Interviewer: The target is a DUF768 domain-containing protein from an unclassified Bradyrhizobium: MSERVIAFVEQWVTNNVHAGAPAEGEDIQAKSLAQQCRAEALAAGIPAAEIDDEFDDLTAFMSAQIQEANEREEGRS

The starting nanobody, numbered sequentially, is: EVQLVESGGGLVQPGGSLRLSCTTSTSLSGLLVIGWYRQAPGKQRELVASILNNTRLKYADSMKGRFTISRDNARNTVFLEMNNLTTEDTAVYYCNAIATDSRGDLRQYWGQGTQVTVSS

A model of the two together, with the target as the first chain:
Amino acid sequence: MSERVIAFVEQWVTNNVHAGAPAEGEDIQAKSLAQQCRAEALAAGIPAAEIDDEFDDLTAFMSAQIQEANEREEGRS
Amino acid sequence: EVQLVESGGGLVQPGGSLRLSCTTSTSLSGLLVIGWYRQAPGKQRELVASILNNTRLKYADSMKGRFTISRDNARNTVFLEMNNLTTEDTAVYYCNAIATDSRGDLRQYWGQGTQVTVSS
Repeated sequence: MSERVIAFVEQWVTNNVHAGAPAEGEDIQAKSLAQQCRAEALAAGIPAAEIDDEFDDLTAFMSAQIQEANEREEGRS
Repeated sequence: EVQLVESGGGLVQPGGSLRLSCTTSTSLSGLLVIGWYRQAPGKQRELVASILNNTRLKYADSMKGRFTISRDNARNTVFLEMNNLTTEDTAVYYCNAIATDSRGDLRQYWGQGTQVTVSS
């Protein structure tokens, strides 16, 4: 069920994507997070193809999650 | 491309201990996941223990407290210490690795397996 895949990725992001990530190589970091997420999903029995079916660009999704986490920590004045 | 070679399997009495080794053809730090699965006759292959992203350890619930995964980066070797073995632990144990290939795609690699038999 595609809801299972979405729930896995969102829970993974909650557990693994945090504010304060180094600014250097944000694209590299997002790629690394996407591959880590896919690898852990595969180890849990979720094929990477099922994730790619639900997330057009998991790397871009991870980049957005990094930015969102950083914006929450910076606050707004 | 990652090659995995298991060793250390064999026959052991119930209550006994055994240590499995898996030697990889590449640095362990380059692997996203490395760990152990097992498959008993007539059953599906199941996770035993893994090291995630070189840092996090994960164990199947039924193996907690009896099995310990560890590594020796200098020898490109991952170990599975198995204690208090029972006949239900009889299975072929497989080393497994997940890594990114040169094109950026995830690849899953398996060893040939090593037989563990727990019998009185």

Designer: All structures and binding outcomes here are computed, not measured.

Interviewer: Binder Leu32 touches target Gln35 and Ala39, Val33 touches Ala39, and Leu52 and Arg56 meet Glu40. Is Leu32Gly+Val33Leu+Leu52Ala+Arg56Asn a gain, a loss or neutral?

Designer: A predicted loss, with no reliable pose. Trimming both leucines probably costs packing, and asparagine cannot replace arginine's salt bridge to Glu40.

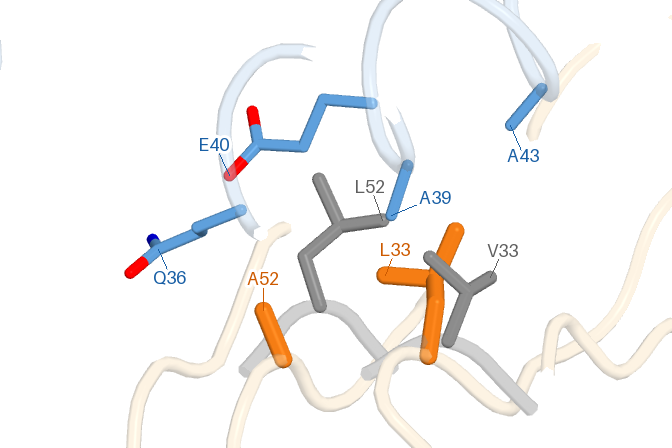
Val33Leu+Leu52Ala near target Ala39 and Glu40, with old side chains gray, new ones orange and target residues blue. Only one of the repeated predictions is pictured each time, with dashes for its possible hydrogen bonds; only those that persist from model to model count as bonds in the text.

Interviewer: In the binder's CDR3 loop, Ile98 rests against target Ala39, Leu42 and Ala43, and Thr100 hydrogen-bonds to Gln35. Does Ile98Tyr+Thr100Tyr bind more or less avidly?

Designer: Far less avidly, the prediction says. No convincing complex emerges; two bulky tyrosines may be hard to seat against this helical surface.

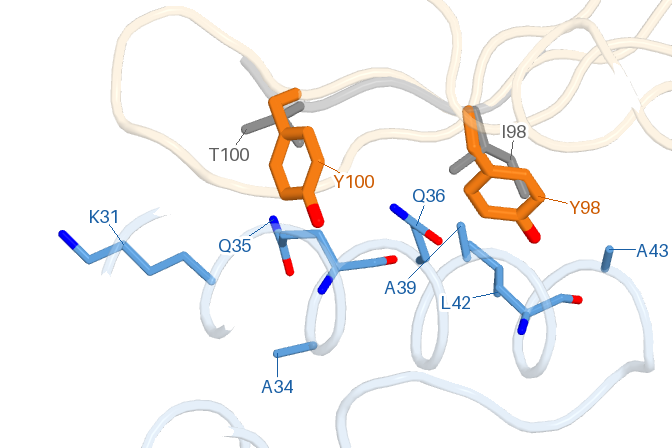
Ile98Tyr+Thr100Tyr overlaid on the earlier pose, near target Gln35, Ala39 and Leu42.

Interviewer: Binder Leu52 and Arg56 contact target Glu40, Asn53 hydrogen-bonds to Gln36, and Gln108 touches Leu42. What does Leu52Lys+Asn53His+Arg56Asn+Gln108Glu do?

Designer: It weakens predicted binding and leaves the pose uncertain. Lysine might pair with Glu40, but apparently cannot offset the rest, including the removed salt bridge.

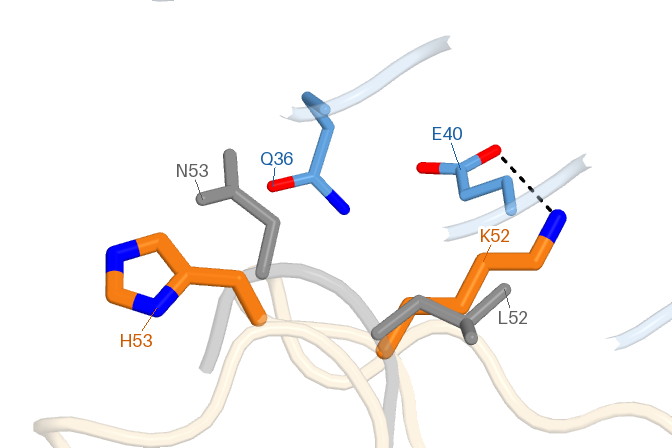
Leu52Lys+Asn53His near target Gln36 and Glu40.

Interviewer: Binder Leu32 and Ile98 both touch target Ala39. Can I order Leu32Asp+Ile98Pro without losing binding?

Designer: No, binding is expected to drop sharply. The new contacts are unclear, but burying aspartate's charge is costly, and proline may distort the start of CDR3.

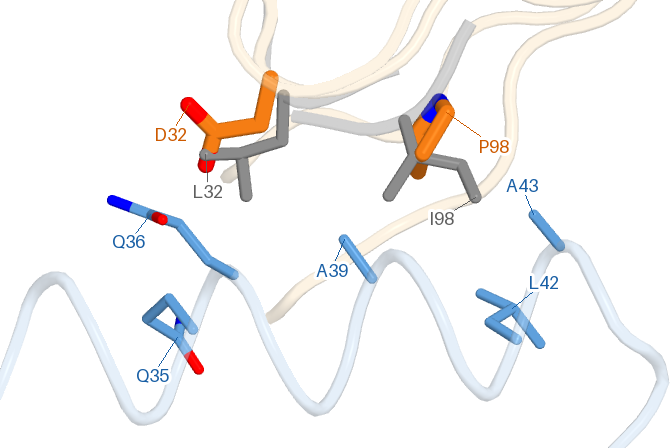
Leu32Asp+Ile98Pro overlaid on the earlier pose, near target Gln35, Ala39 and Leu42.

Interviewer: Binder Thr100 bonds to target Gln35, while Leu106 lies against Arg38 and Ala39. Does Thr100Gln+Leu106Ala reduce the hold?

Designer: Yes, the modelled hold is much reduced, with no dependable pose. Alanine probably leaves a gap, and the longer glutamine may miss threonine's hydrogen bond.

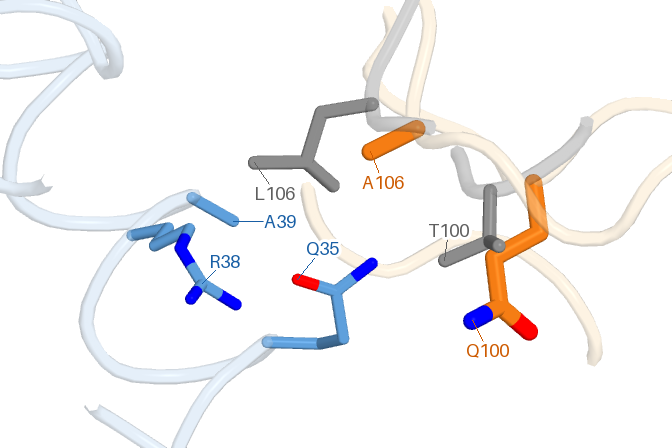
Thr100Gln+Leu106Ala overlaid on the earlier pose, near target Gln35, Arg38 and Ala39.

Interviewer: Leu52Lys+Leu106Asp replaces one binder leucine on target Glu40 and another on Arg38 and Ala39. Gain, loss or neutral?

Designer: A large computed loss, without a trustworthy pose. The charges look complementary, but glutamate and arginine also have nonpolar stems, which the leucines may cover better.

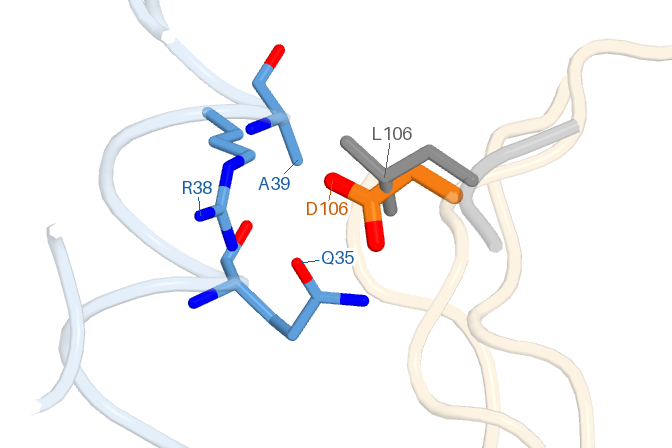
Leu106Asp overlaid on the earlier pose, near target Arg38 and Ala39.

Interviewer: Still in the starting binder, Ile98 touches target Ala39, Leu42 and Ala43, while Gly30, Asn54 and Arg103 have no steady partners. Does Gly30Asn+Asn54Gln+Ile98Phe+Arg103Ser bind more or less avidly?

Designer: More avidly, by prediction, so this becomes the working design. Phe98 covers the same patch, and new packing joins binder Leu32 to target Gln36, Val33 to Glu40, and Thr100 to Gln35. The ring plausibly fits well over the small alanines, though the other changes may contribute.

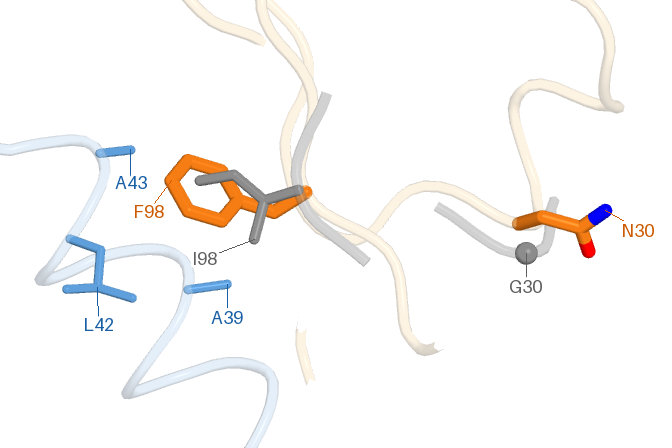
Ile98Phe+Gly30Asn, with target Ala39, Leu42 and Ala43.

Interviewer: Besides Phe98 on that patch, binder Gly104 bonds through its backbone to target Gln35, Leu106 meets Arg38 and Ala39, and Lys58 lacks a steady contact. What does Lys58Arg+Phe98Val+Gly104Ser+Leu106Met do?

Designer: It greatly weakens modelled binding, leaving the contacts unresolved. Valine may underfill the patch, and serine may disfavor a turn that glycine allows.

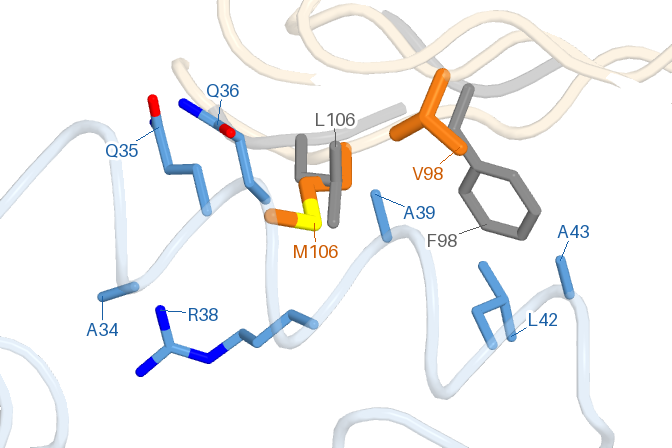
Leu106Met+Phe98Val near target Arg38, Ala39 and Leu42.

Interviewer: Binder Leu32 touches target Gln35, Gln36 and Ala39, with a backbone hydrogen bond to Gln36; Thr100 touches Gln35. Can I safely order Leu32Asn+Thr100Pro?

Designer: No, predicted binding falls steeply, and no clear pose emerges. Polar asparagine may lose leucine's packing, but this candidate cannot separate that from proline's effect.

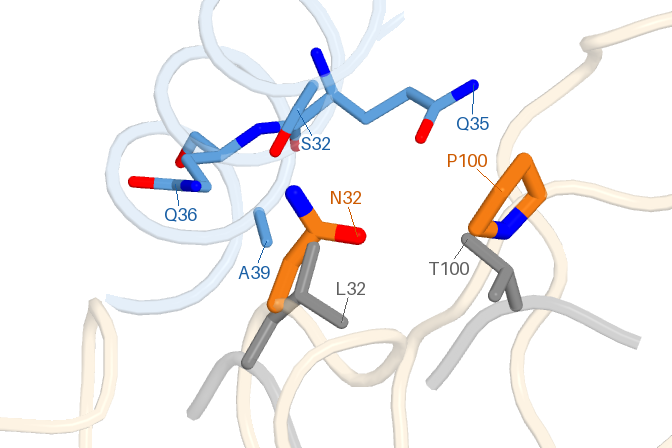
Leu32Asn+Thr100Pro near target Gln35, Gln36 and Ala39.

Interviewer: Binder Phe98 covers the target's Leu42 patch, Thr100 meets Gln35, Leu106 meets Arg38 and Ala39, and Gln108 now lacks a steady partner. Does Phe98Ile+Thr100Pro+Leu106Val+Gln108Glu loosen the hold?

Designer: Yes, the computed hold is reduced. Ile98 and Pro100 keep those partners, Val106 adds target Gln35, and Glu108 grazes Leu42. However, binder Leu32 loses Gln36 and Val33 loses Glu40, perhaps because removing the ring shifts how the binder sits.

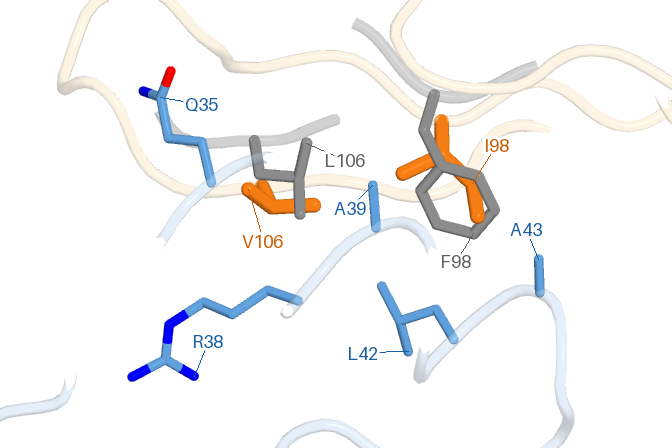
Leu106Val+Phe98Ile near target Gln35, Ala39 and Leu42.

Interviewer: Binder Leu52 rests on target Glu40, and Leu106 on Arg38 and Ala39. How would you label Leu52Val+Leu106Val?

Designer: A large predicted loss, with the placement uncertain. Val106 keeps its contacts in the previous candidate, so I suspect the shorter reach at 52, though neither change is isolated.

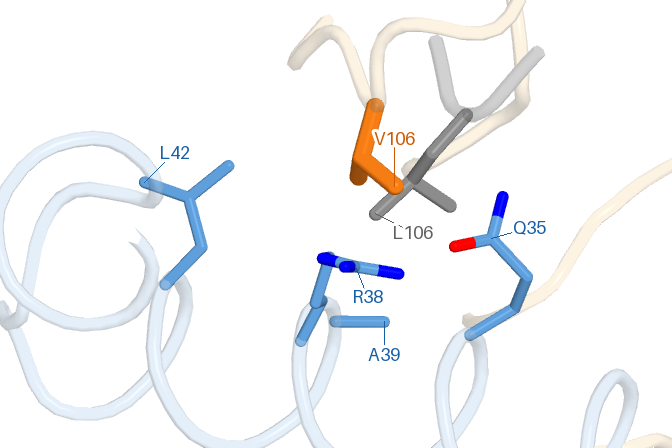
Leu106Val near target Gln35, Arg38 and Ala39.

Interviewer: With binder Thr100 on target Gln35, and Leu106 on Arg38 and Ala39, does Thr100Pro+Leu106Val bind more or less avidly?

Designer: Far more avidly in the prediction, and both changes enter the working design. Pro100 only brushes Gln35, while Val106 nestles against Gln35, Arg38 and Ala39. Proline may stiffen the loop in a shape that suits compact valine. The same pair loses alongside Phe98Ile+Gln108Glu, which implicates one or both of those changes.

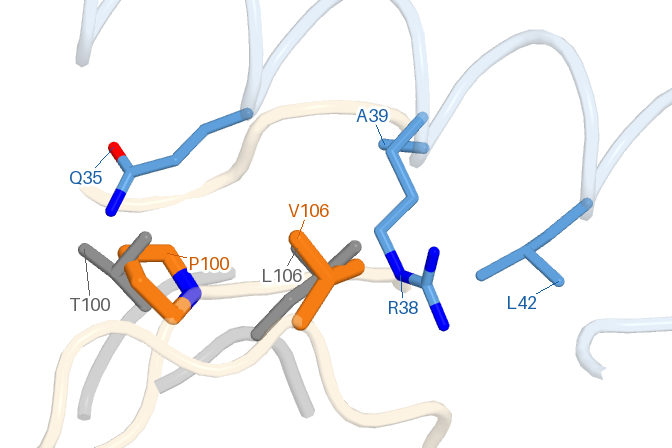
Thr100Pro+Leu106Val near target Gln35, Arg38 and Ala39.

Interviewer: Binder Leu32 spans target Gln35, Gln36 and Ala39, and Pro100 skims Gln35. What does Leu32Ile+Pro100Leu do?

Designer: It severely weakens expected binding, with no credible pose. Isoleucine branches nearer the backbone and may fit poorly, while Leu100 gives up proline's rigidity.

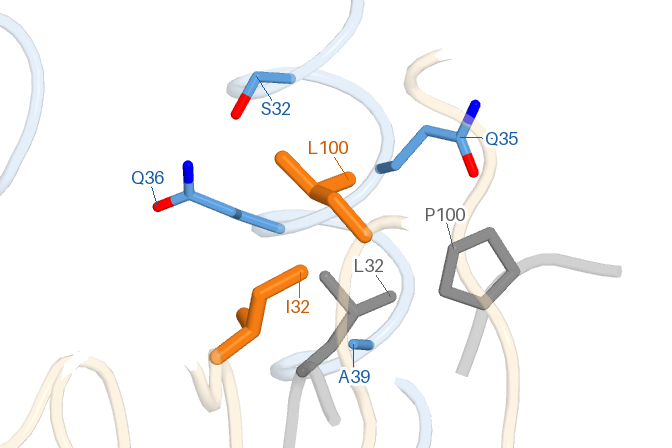
Leu32Ile+Pro100Leu near target Gln35, Gln36 and Ala39.

Interviewer: Binder Ser103 grazes target Lys31, and Val106 contacts Gln35, Arg38 and Ala39. Can I order Ser103Leu+Val106Ile without worry?

Designer: No, binding is predicted to drop. Ile106 adds target Leu42, but Leu103 finds no steady partner, Phe98 loses Ala39, and Gly104 loses its backbone bond to Gln35. The extra bulk may nudge CDR3 out of place.

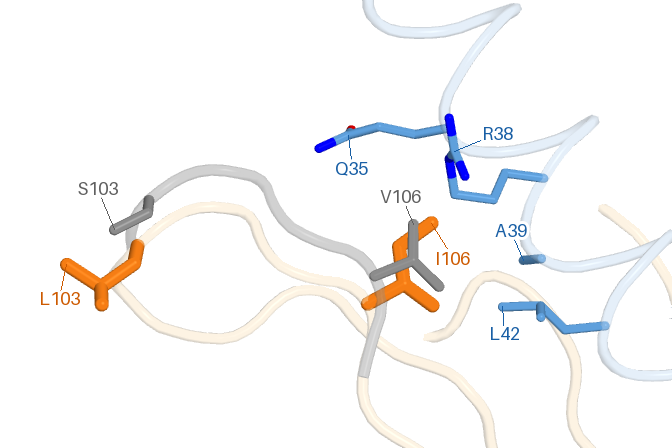
Ser103Leu+Val106Ile, with target Gln35, Arg38, Ala39 and Leu42.

Interviewer: Binder Leu32 lies on target Gln35, Gln36 and Ala39, and Leu52 on Glu40. Does Leu32Tyr+Leu52Tyr reduce the hold?

Designer: Yes, the modelled hold is far weaker. Both tyrosines keep those partners, but position 32 loses its backbone bond to Gln36. The rings may crowd the interface; the contacts alone hardly explain so large a drop.

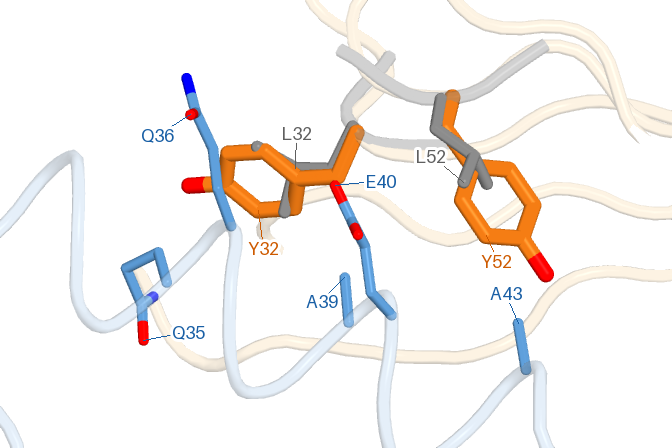
Leu32Tyr+Leu52Tyr near target Gln36, Ala39 and Glu40.

Interviewer: Binder Leu32 and Phe98 together cover target Gln35, Gln36, Ala39, Leu42 and Ala43. Is Leu32Ile+Phe98Leu a gain, a loss or neutral?

Designer: A large computed loss, with no settled pose. Both replacements are hydrophobic, which suggests that shape matters too.

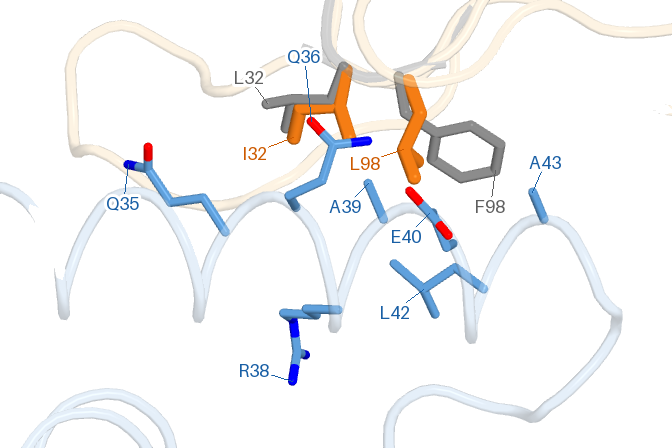
Leu32Ile+Phe98Leu overlaid on the earlier pose, near target Gln36, Ala39 and Leu42.

Interviewer: Binder Leu32 and Asn53 share target Gln36, while Phe98 and Val106 share Ala39. Does Leu32Val+Asn53Ser+Phe98Ser+Val106Gln bind more or less avidly?

Designer: Far less avidly, as modelled. The contacts are uncertain, but smaller or more polar side chains probably strip away much of the nonpolar packing.

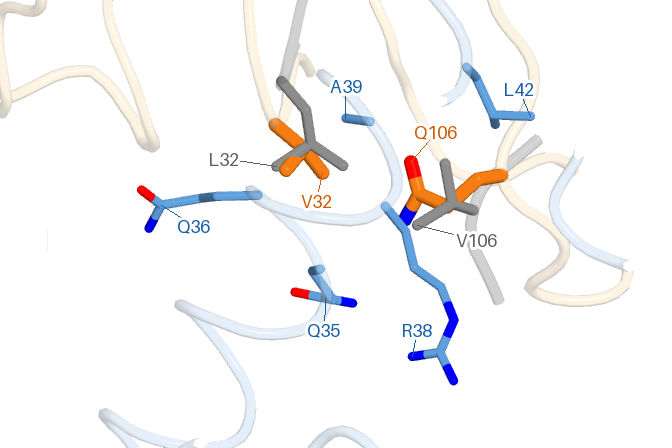
Leu32Val+Val106Gln near target Gln35, Arg38 and Ala39.

Interviewer: Which candidate is best overall?

Designer: The working design carrying Gly30Asn+Asn54Gln+Ile98Phe+Thr100Pro+Arg103Ser+Leu106Val. It has a confidently modelled interface and is predicted to bind far better than the start: EVQLVESGGGLVQPGGSLRLSCTTSTSLSNLLVIGWYRQAPGKQRELVASILNQTRLKYADSMKGRFTISRDNARNTVFLEMNNLTTEDTAVYYCNAFAPDSSGDVRQYWGQGTQVTVSS

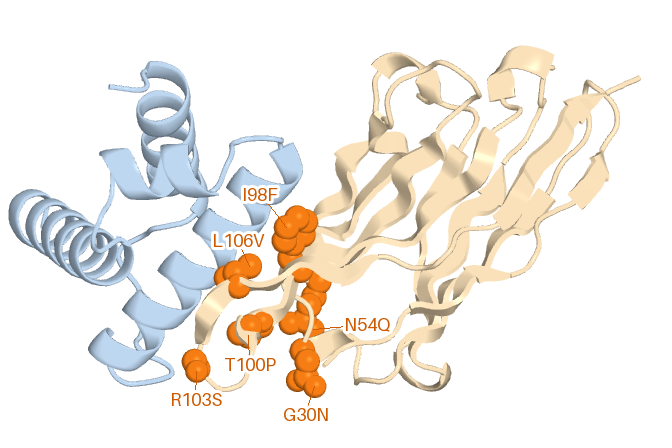
The final complex, with the target pale blue, the binder pale orange and changed side chains as orange spheres.

Interviewer: What does this target want from a binder?

Designer: The predictions favor closely fitted nonpolar side chains around target Ala39: leucine at binder position 32, phenylalanine at 98, and compact valine at 106 paired with proline at 100. They also favor keeping binder Val33 and Leu52 against target Glu40, and Asn53 against Gln36.

Polar links complete the fit. Binder Arg56 forms a salt bridge with target Glu40, framework Tyr37 bonds to the backbone of target Ala43, and the backbones of binder Leu32 and Gly104 bond to Gln36 and Gln35, respectively.

The predictions disfavor candidates that replace Leu32 or Leu52, shrink Phe98, or put a tiny, polar or charged residue at 106. Because the changes come in groups, each single-position preference remains an inference.